# Reading the interface between a minibinder and SecB

SecB from Lactobacillus is a protein-export chaperone. The site of interest combines an exposed strand, an adjoining loop and a helical surface, which a 78-residue minibinder meets with a loop, strand and helix of its own.

Target sequence, possibly a single domain: MNQESKISGFQFKNPILTKLNYNINPVGLKKIGNIQTNIRVDNSLKEKKEAIVALNLKMGNEDTAFALEIEMQSKFKWNKSFNANQIDNLLNQNAPALLLSYMRPLVSETTGYGFNSVMLPFIDFSNNSTNHE

Starting binder: DDDDDDDFVYLYFERVGGVWYLTLELDGEPYPVPPVPGSVPGDDELSPEIQQRAWNDFIQNAAPLIRRLRRRRRRRRR

Backbone model:
Amino acid sequence: MNQESKISGFQFKNPILTKLNYNINPVGLKKIGNIQTNIRVDNSLKEKKEAIVALNLKMGNEDTAFALEIEMQSKFKWNKSFNANQIDNLLNQNAPALLLSYMRPLVSETTGYGFNSVMLPFIDFSNNSTNHE
Amino acid sequence: DDDDDDDFVYLYFERVGGVWYLTLELDGEPYPVPPVPGSVPGDDELSPEIQQRAWNDFIQNAAPLIRRLRRRRRRRRR
């Protein structure tokens, strides 16, 4: 195929929102603290060059002015030219980063209805190459 | 690939006029994005490191673009 040998292509389905929890504590600390992320990879379809990747993100806790948890997931497909390192990068770096880009406007809009809108920062997933499921 | 094919976004690298692009494709329509950083005219192959760098530069801000393109296509099909 004319574009296959030079193209490291992958595909993803429009991500879906699987969890959104937002709680406000008016007497809580305004400093939100660390953002916690967790990546889940479902490799049951790996033989078909497919996987489901979910990113879970939490910020705040019971002591802060708000607590937010959001989870999004999608199906990712890659072509047969991907080597093992490319698959690992896709599932544990690119896919979570993509899901984060979909989360960013949702978090901004949701928190904007609270005390102040939060813009998710750039998150480096390069050290999160482990499967948690 | 069975029941999900119409909702997939395709991303790939494509060489056009001697320059590599990261190309986003929706419903068979390609949307090339800015040239891949570190790409030079005459390169026959795009290294995995340059591919990952280009992806890192693009992907964390991809959703607004993809959502805008999908809204445009729905209106056009109407």

All structures and binding effects here come from computation, not laboratory measurement. Each design is compared with the baseline, the best so far, and replaces it only by doing better. Changes are always in the binder; the residues they contact belong to SecB.

## The loop, strand and helix contacts

Phe8 rests against SecB's Gln11, Phe12, Lys13, Lys75 and Lys77. Does isoleucine in its place loosen the hold?

Prediction: No, the hold is about the same. Ile8 keeps only Gln11, while binder Leu46 gains SecB's Ile7. The ring seems dispensable.

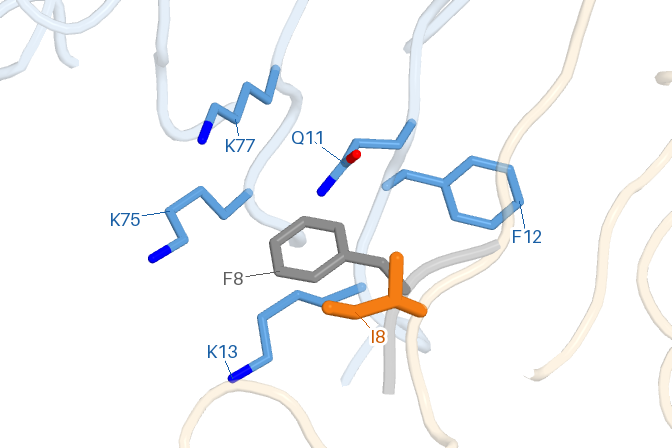
Isoleucine replacing Phe8 near SecB's Gln11, Phe12 and Lys13, with the old side chain gray, the new orange and target residues blue. Each close-up shows one of several predicted models, with close polar atoms joined by dashes; the text counts only contacts that most of the models share.

Leu11 lies against SecB's Phe10 and Phe12, Gln52 hydrogen-bonds to Asn94, and Ala63 meets Ser101 and Tyr102. Do methionine, serine and asparagine in their respective places improve or spoil binding?

Prediction: They tend to spoil it. No reliable complex emerges, and no single change can be blamed.

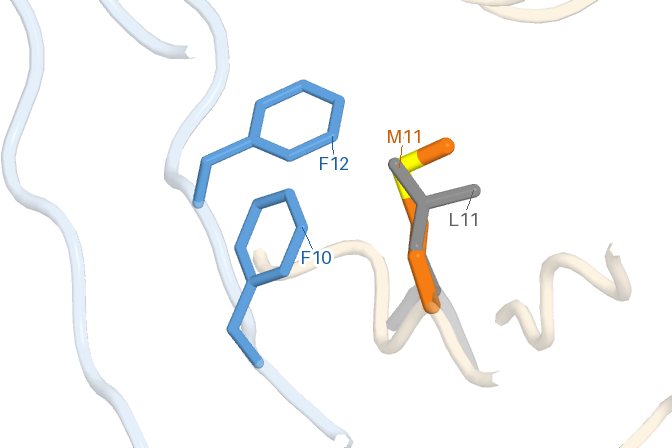
Methionine replacing Leu11 near SecB's Phe10 and Phe12.

Does binding beat the baseline with glycine in place of Leu11 and histidine in place of Asn56, which grazes SecB's Asn94 and Phe122?

Prediction: No, it declines, and the binder's placement is uncertain. Glycine offers the phenylalanines no side chain and suits strands poorly, a plausible cause.

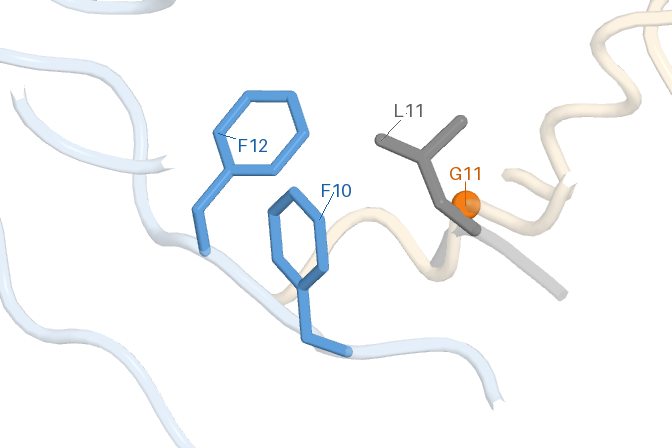
Glycine replacing Leu11 near SecB's Phe10 and Phe12.

Ile59 sits against SecB's Asn94, Ala97 and Leu98. Does methionine there, with serine in place of Gln52, reduce the hold?

Prediction: No, it is essentially unaffected. Met59 also reaches Phe10, while Ser52 gives up the Asn94 hydrogen bond. The effects may be small or may cancel.

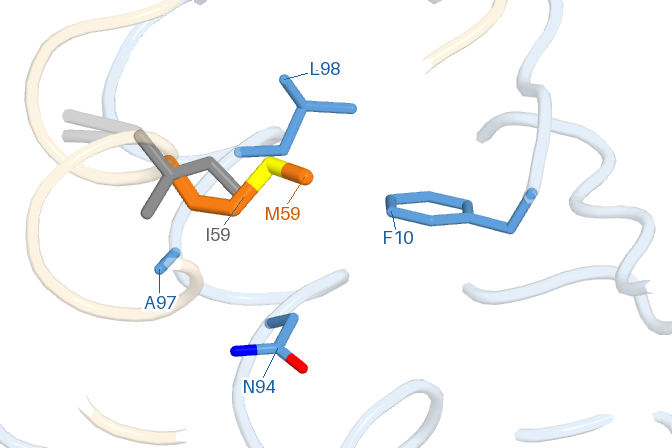
Methionine replacing Ile59 among SecB's Phe10, Asn94, Ala97 and Leu98.

## The paired strands and their neighbors

Asp7 touches SecB's Lys13 and makes a backbone hydrogen bond with Asn14. Does glutamine in its place help or harm binding?

Prediction: Seemingly neither. Both contacts persist, suggesting the negative charge is unnecessary.

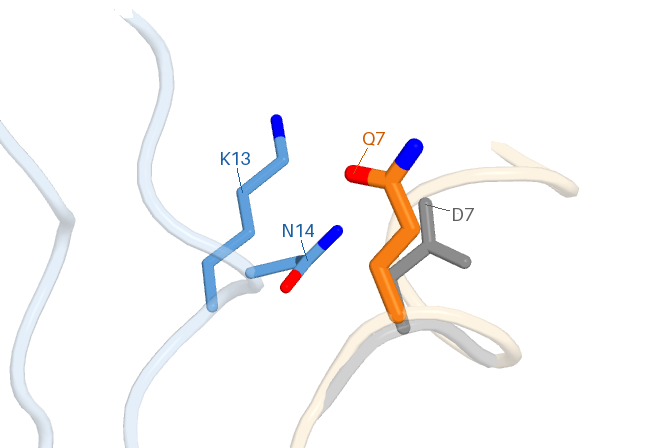
Glutamine replacing Asp7 beside SecB's Lys13 and Asn14.

Is binding improved by glutamate in place of Asp7 and arginine in place of Leu11, the phenylalanines' neighbor?

Prediction: No, it declines, with no dependable binding arrangement. Glutamate preserves the charge, so the likelier cause is charged arginine in a greasy patch.

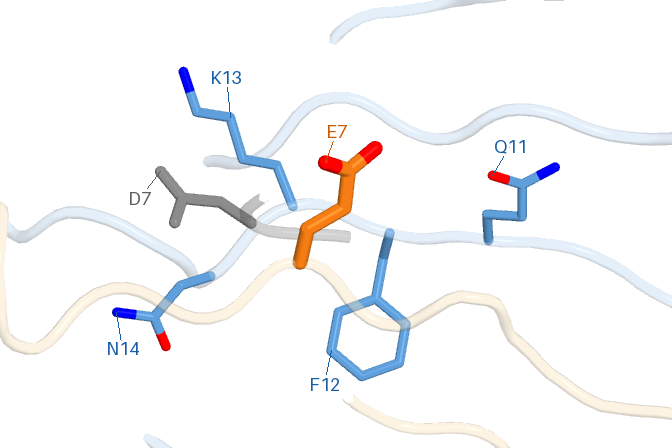
Glutamate replacing Asp7, overlaid on the earlier pose near SecB's Lys13 and Asn14.

Does the hold weaken with valine in place of Leu11 and glutamine in place of Glu14, which has no lasting target contact?

Prediction: No, it becomes firmer, and this design becomes the baseline. Val11 keeps both phenylalanine contacts and the backbone bond to Phe10; Gln14 brushes Ser5 and Lys6. Valine's preference for strands may help, though either change could be responsible.

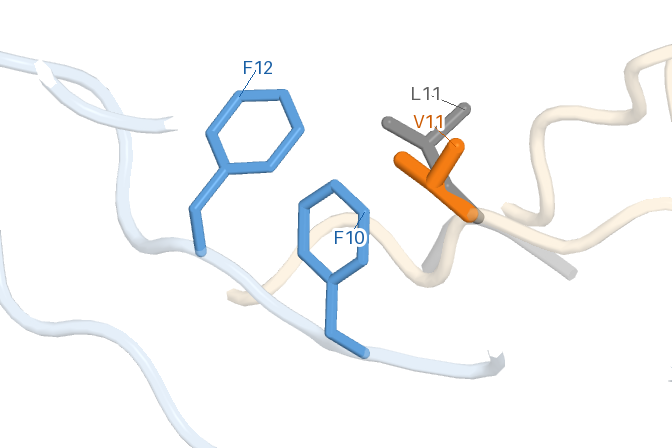
Valine replacing Leu11 against SecB's Phe10 and Phe12.

## The hydrophobic center

Trp55 contacts SecB's Phe10, Asn94 and Leu98, and Ile66 contacts Phe12. Do lysine in place of Trp55 and glutamate in place of Ile66 improve or spoil binding?

Prediction: They tend to spoil it. Lys55 hydrogen-bonds to Ser8 and Glu66 to Tyr102, but these bonds probably cannot repay the lost hydrophobic packing.

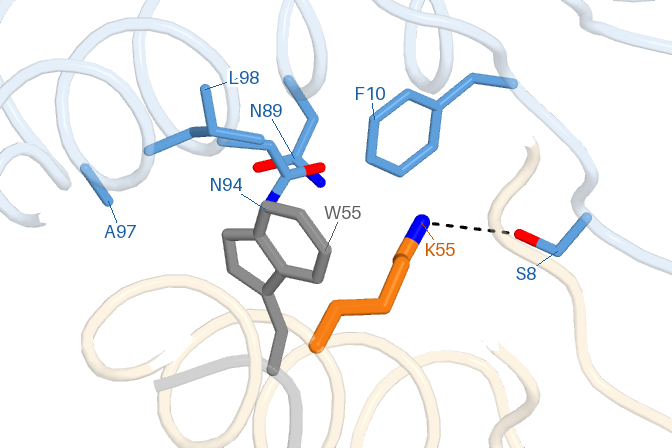
Lysine replacing Trp55 near SecB's Ser8, Phe10, Asn94 and Leu98.

Val9 meets SecB's Phe12 through both backbone and side chain, while Arg70 skims Asn14. Does binding improve with aspartate in place of Val9 and asparagine in place of Arg70?

Prediction: No, it declines sharply, leaving no trustworthy complex. Aspartate is the main suspect, being a poor strand former that puts charge beside an aromatic ring.

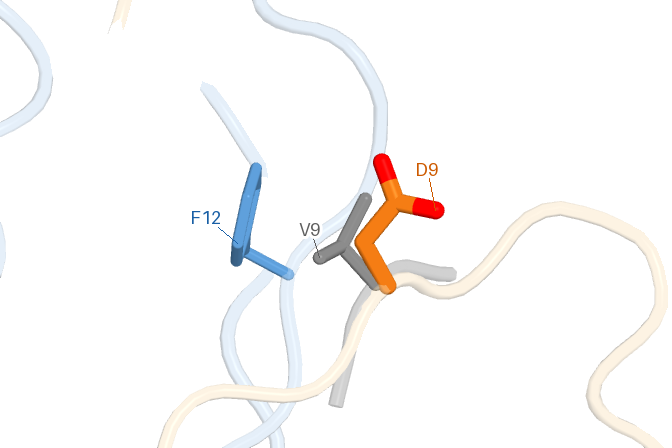
Aspartate replacing Val9 near SecB's Phe12.

Val9 faces SecB's Phe12, Ile59 faces Ala97 and Leu98, and Ala63 faces Tyr102. Do serine, methionine and isoleucine in their respective places reduce the hold?

Prediction: Yes, it is reduced. The old contacts survive and Ile63 adds packing against Ser101, but binder Ile66 loses Phe12. Methionine was tolerated earlier, so suspicion falls on polar Ser9 or bulky Ile63.

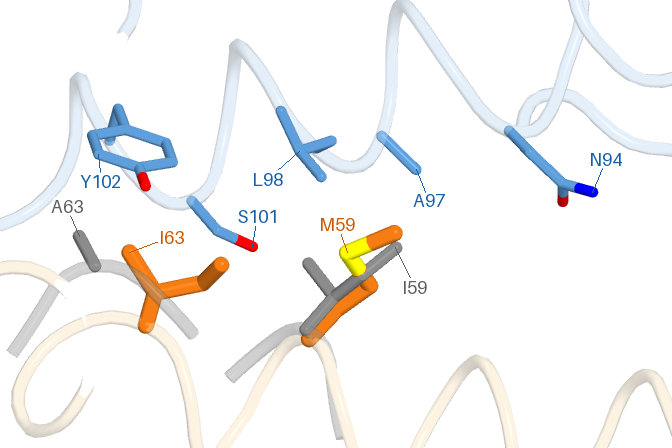
Methionine replacing Ile59 and isoleucine replacing Ala63, near SecB's Ala97, Leu98, Ser101 and Tyr102.

## The strand ends and the helix face

Asp7 leans on SecB's Lys13, and Arg15 grazes Ser5. Do asparagine in place of Asp7 and lysine in place of Arg15 help or harm binding?

Prediction: They tend to help, and both carry forward. Asn7 restores the backbone bond to Asn14, and Lys15 lightly contacts Asn2, Glu4 and Ser5. These modest shifts do not clearly explain the gain.

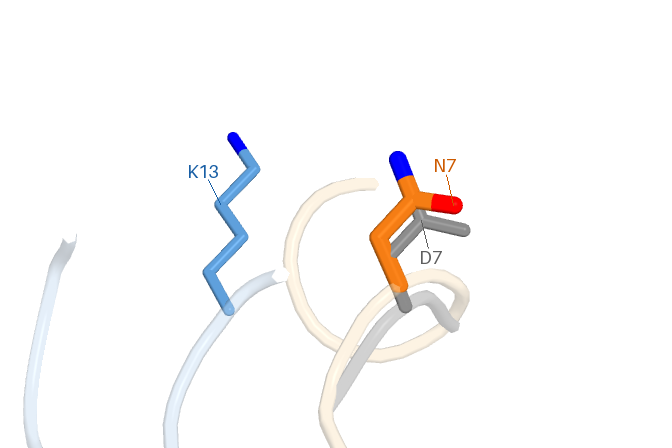
Asparagine replacing Asp7 beside SecB's Lys13.

Ile59 still rests on SecB's Ala97 and Leu98. Does alanine in its place bind better than the baseline?

Prediction: Yes, and it becomes the baseline. Ala59 keeps both neighbors and adds Asn94. Binder Tyr12, Lys15 and Gln52 gain packing, although Gln51 and Gln52 lose hydrogen bonds. A small, helix-friendly residue may let the surfaces settle together.

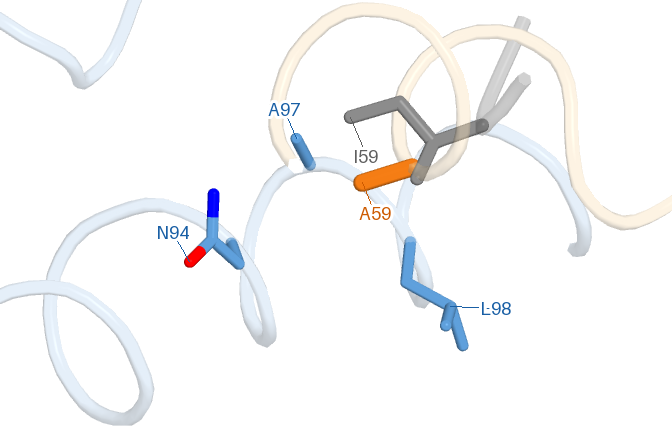
Alanine replacing Ile59 against SecB's Asn94, Ala97 and Leu98.

Pro48 makes no lasting contact, and Trp55 now touches SecB's Phe10 and Phe82. Do glutamate in place of Pro48 and phenylalanine in place of Trp55 loosen the hold?

Prediction: No, it becomes firmer, and both are kept. Phe55 preserves the aromatic packing, while Glu48 hydrogen-bonds to Asn83 and lies against Gln86. That added anchor may matter, but neither change is tested alone.

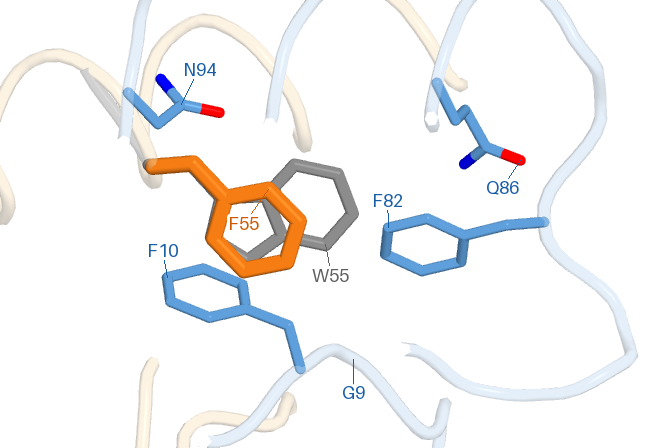
Phenylalanine replacing Trp55 near SecB's Phe10 and Phe82.

## The rim

Leu69 has no steady contact with SecB. Does valine in its place improve or spoil binding?

Prediction: It seems to do neither. Valine also stays clear of the target, which probably explains the indifference.

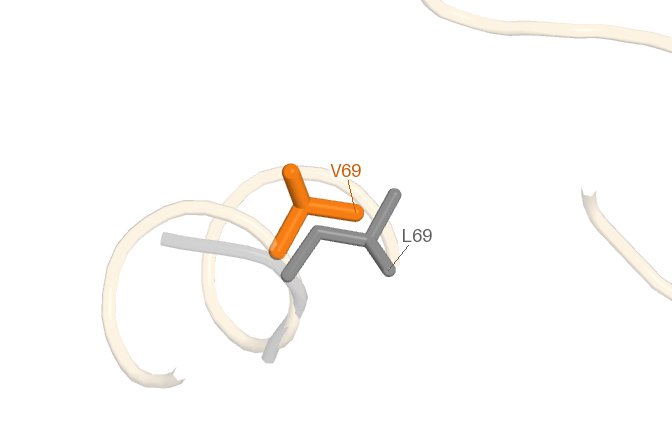
Valine replacing Leu69, with no target residue close enough to draw.

Lys15 touches SecB's Ser5 and bonds to its backbone; Val16 has no regular partner. Does binding improve with arginine in place of Lys15 and isoleucine in place of Val16?

Prediction: No, it is on a par. These conservative changes preserve the contacts, and backbone pairing is available to either basic residue.

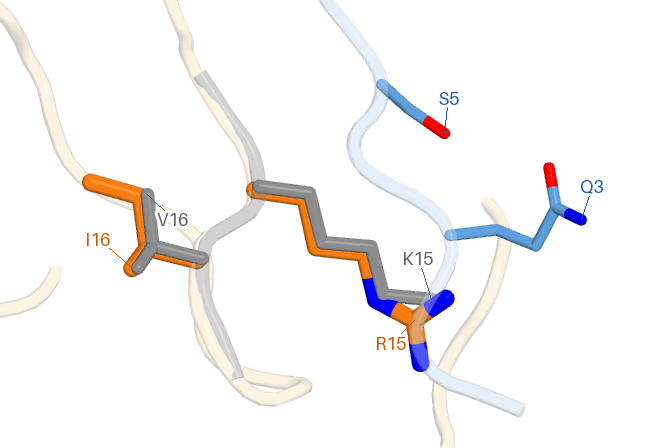
Arginine replacing Lys15 and isoleucine replacing Val16, near SecB's Gln3 and Ser5.

Tyr10 lies against SecB's Gln11, and Gln14 skims Glu4, Ser5 and Lys6. Do histidine in place of Tyr10 and aspartate in place of Gln14 reduce the hold?

Prediction: No, it is about the same. His10 still covers Gln11 and Asp14 remains peripheral, so both positions appear tolerant.

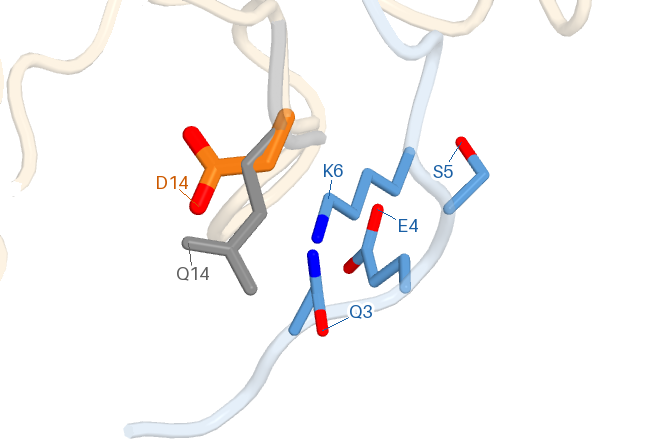
Aspartate replacing Gln14 near SecB's Glu4, Ser5 and Lys6.

Asn7 bonds to the backbone of SecB's Asn14, Pro34 makes no lasting contact, and Asn61 brushes Ser101 and Phe122. Do valine, arginine and histidine in their respective places help or harm binding?

Prediction: They tend to help, and all join the baseline. Val7 trades the backbone bond for packing against Lys13, and Arg34 stays off the target. His61 settles against Phe122, while binder Gln60 gains Ala97 and a hydrogen bond to Ile123's backbone. This extra contact along the helix may explain the gain.

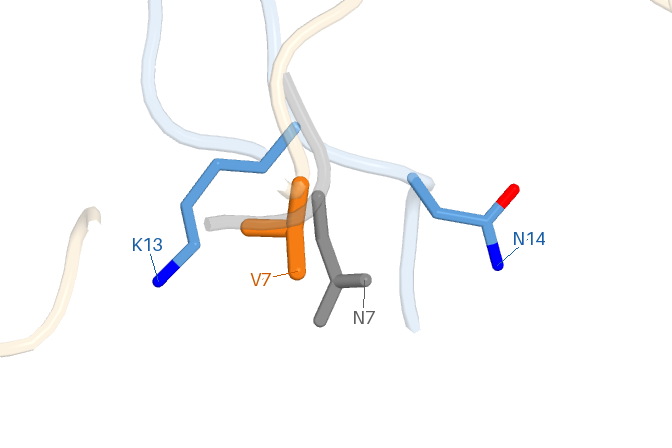
Valine replacing Asn7 near SecB's Lys13 and Asn14.

Val7 touches SecB's Lys13, and Ile66 touches Phe12. Does binding improve with asparagine in place of Val7 and valine in place of Ile66?

Prediction: No, it is on a par. Both new residues barely reach SecB. Binder Phe58 and Gln60 lose packing, while Arg70 regains a hydrogen bond to Asn14. Valine at position 7 thus seems inessential to the previous gain.

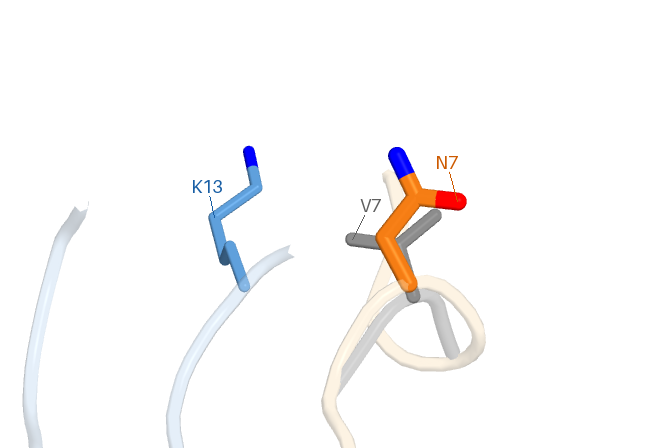
Asparagine replacing Val7 near SecB's Lys13.

## What SecB wants from a binder

The best design carries Val7, Val11, Gln14, Lys15, Arg34, Glu48, Phe55, Ala59 and His61. It is predicted to bind far better than the starting design, with a confidently modelled interface.

Final binder: DDDDDDVFVYVYFQKVGGVWYLTLELDGEPYPVRPVPGSVPGDDELSEEIQQRAFNDFAQHAAPLIRRLRRRRRRRRR

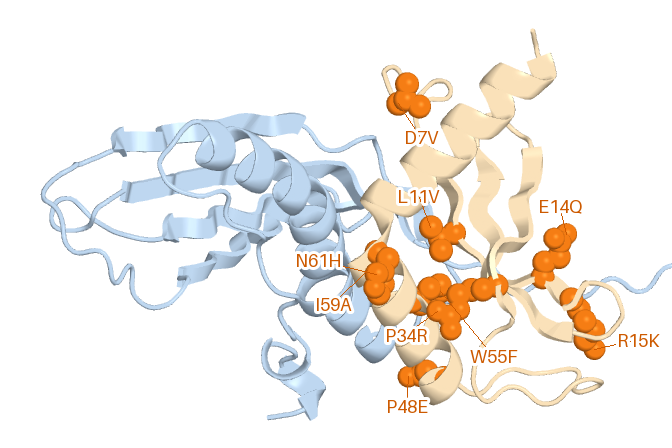
The final complex, with SecB pale blue, the binder pale orange and changed side chains as orange spheres.

The predictions favor a strand that pairs with SecB's backbone through binder positions 9, 11, 13 and 15, with compact hydrophobic residues such as valine at 9 and 11 against the target's Phe12 and Phe10.

On the binder's helix, they favor an aromatic residue at 55, alanine at 59 and a nonpolar residue at 66; alanine remains the safest choice at 63. Glu48 and His61 extend the interface toward SecB's Asn83 and Phe122, though each arrives alongside other changes. Binder positions 7, 8, 10, 14, 15, 16 and 69 tolerate some variation.

The main thing to avoid is charge in the hydrophobic center: every design placing it at 9, 11, 55 or 66 is predicted to bind worse, as are those with glycine or methionine at 11 or serine at 9, always in combination with other changes.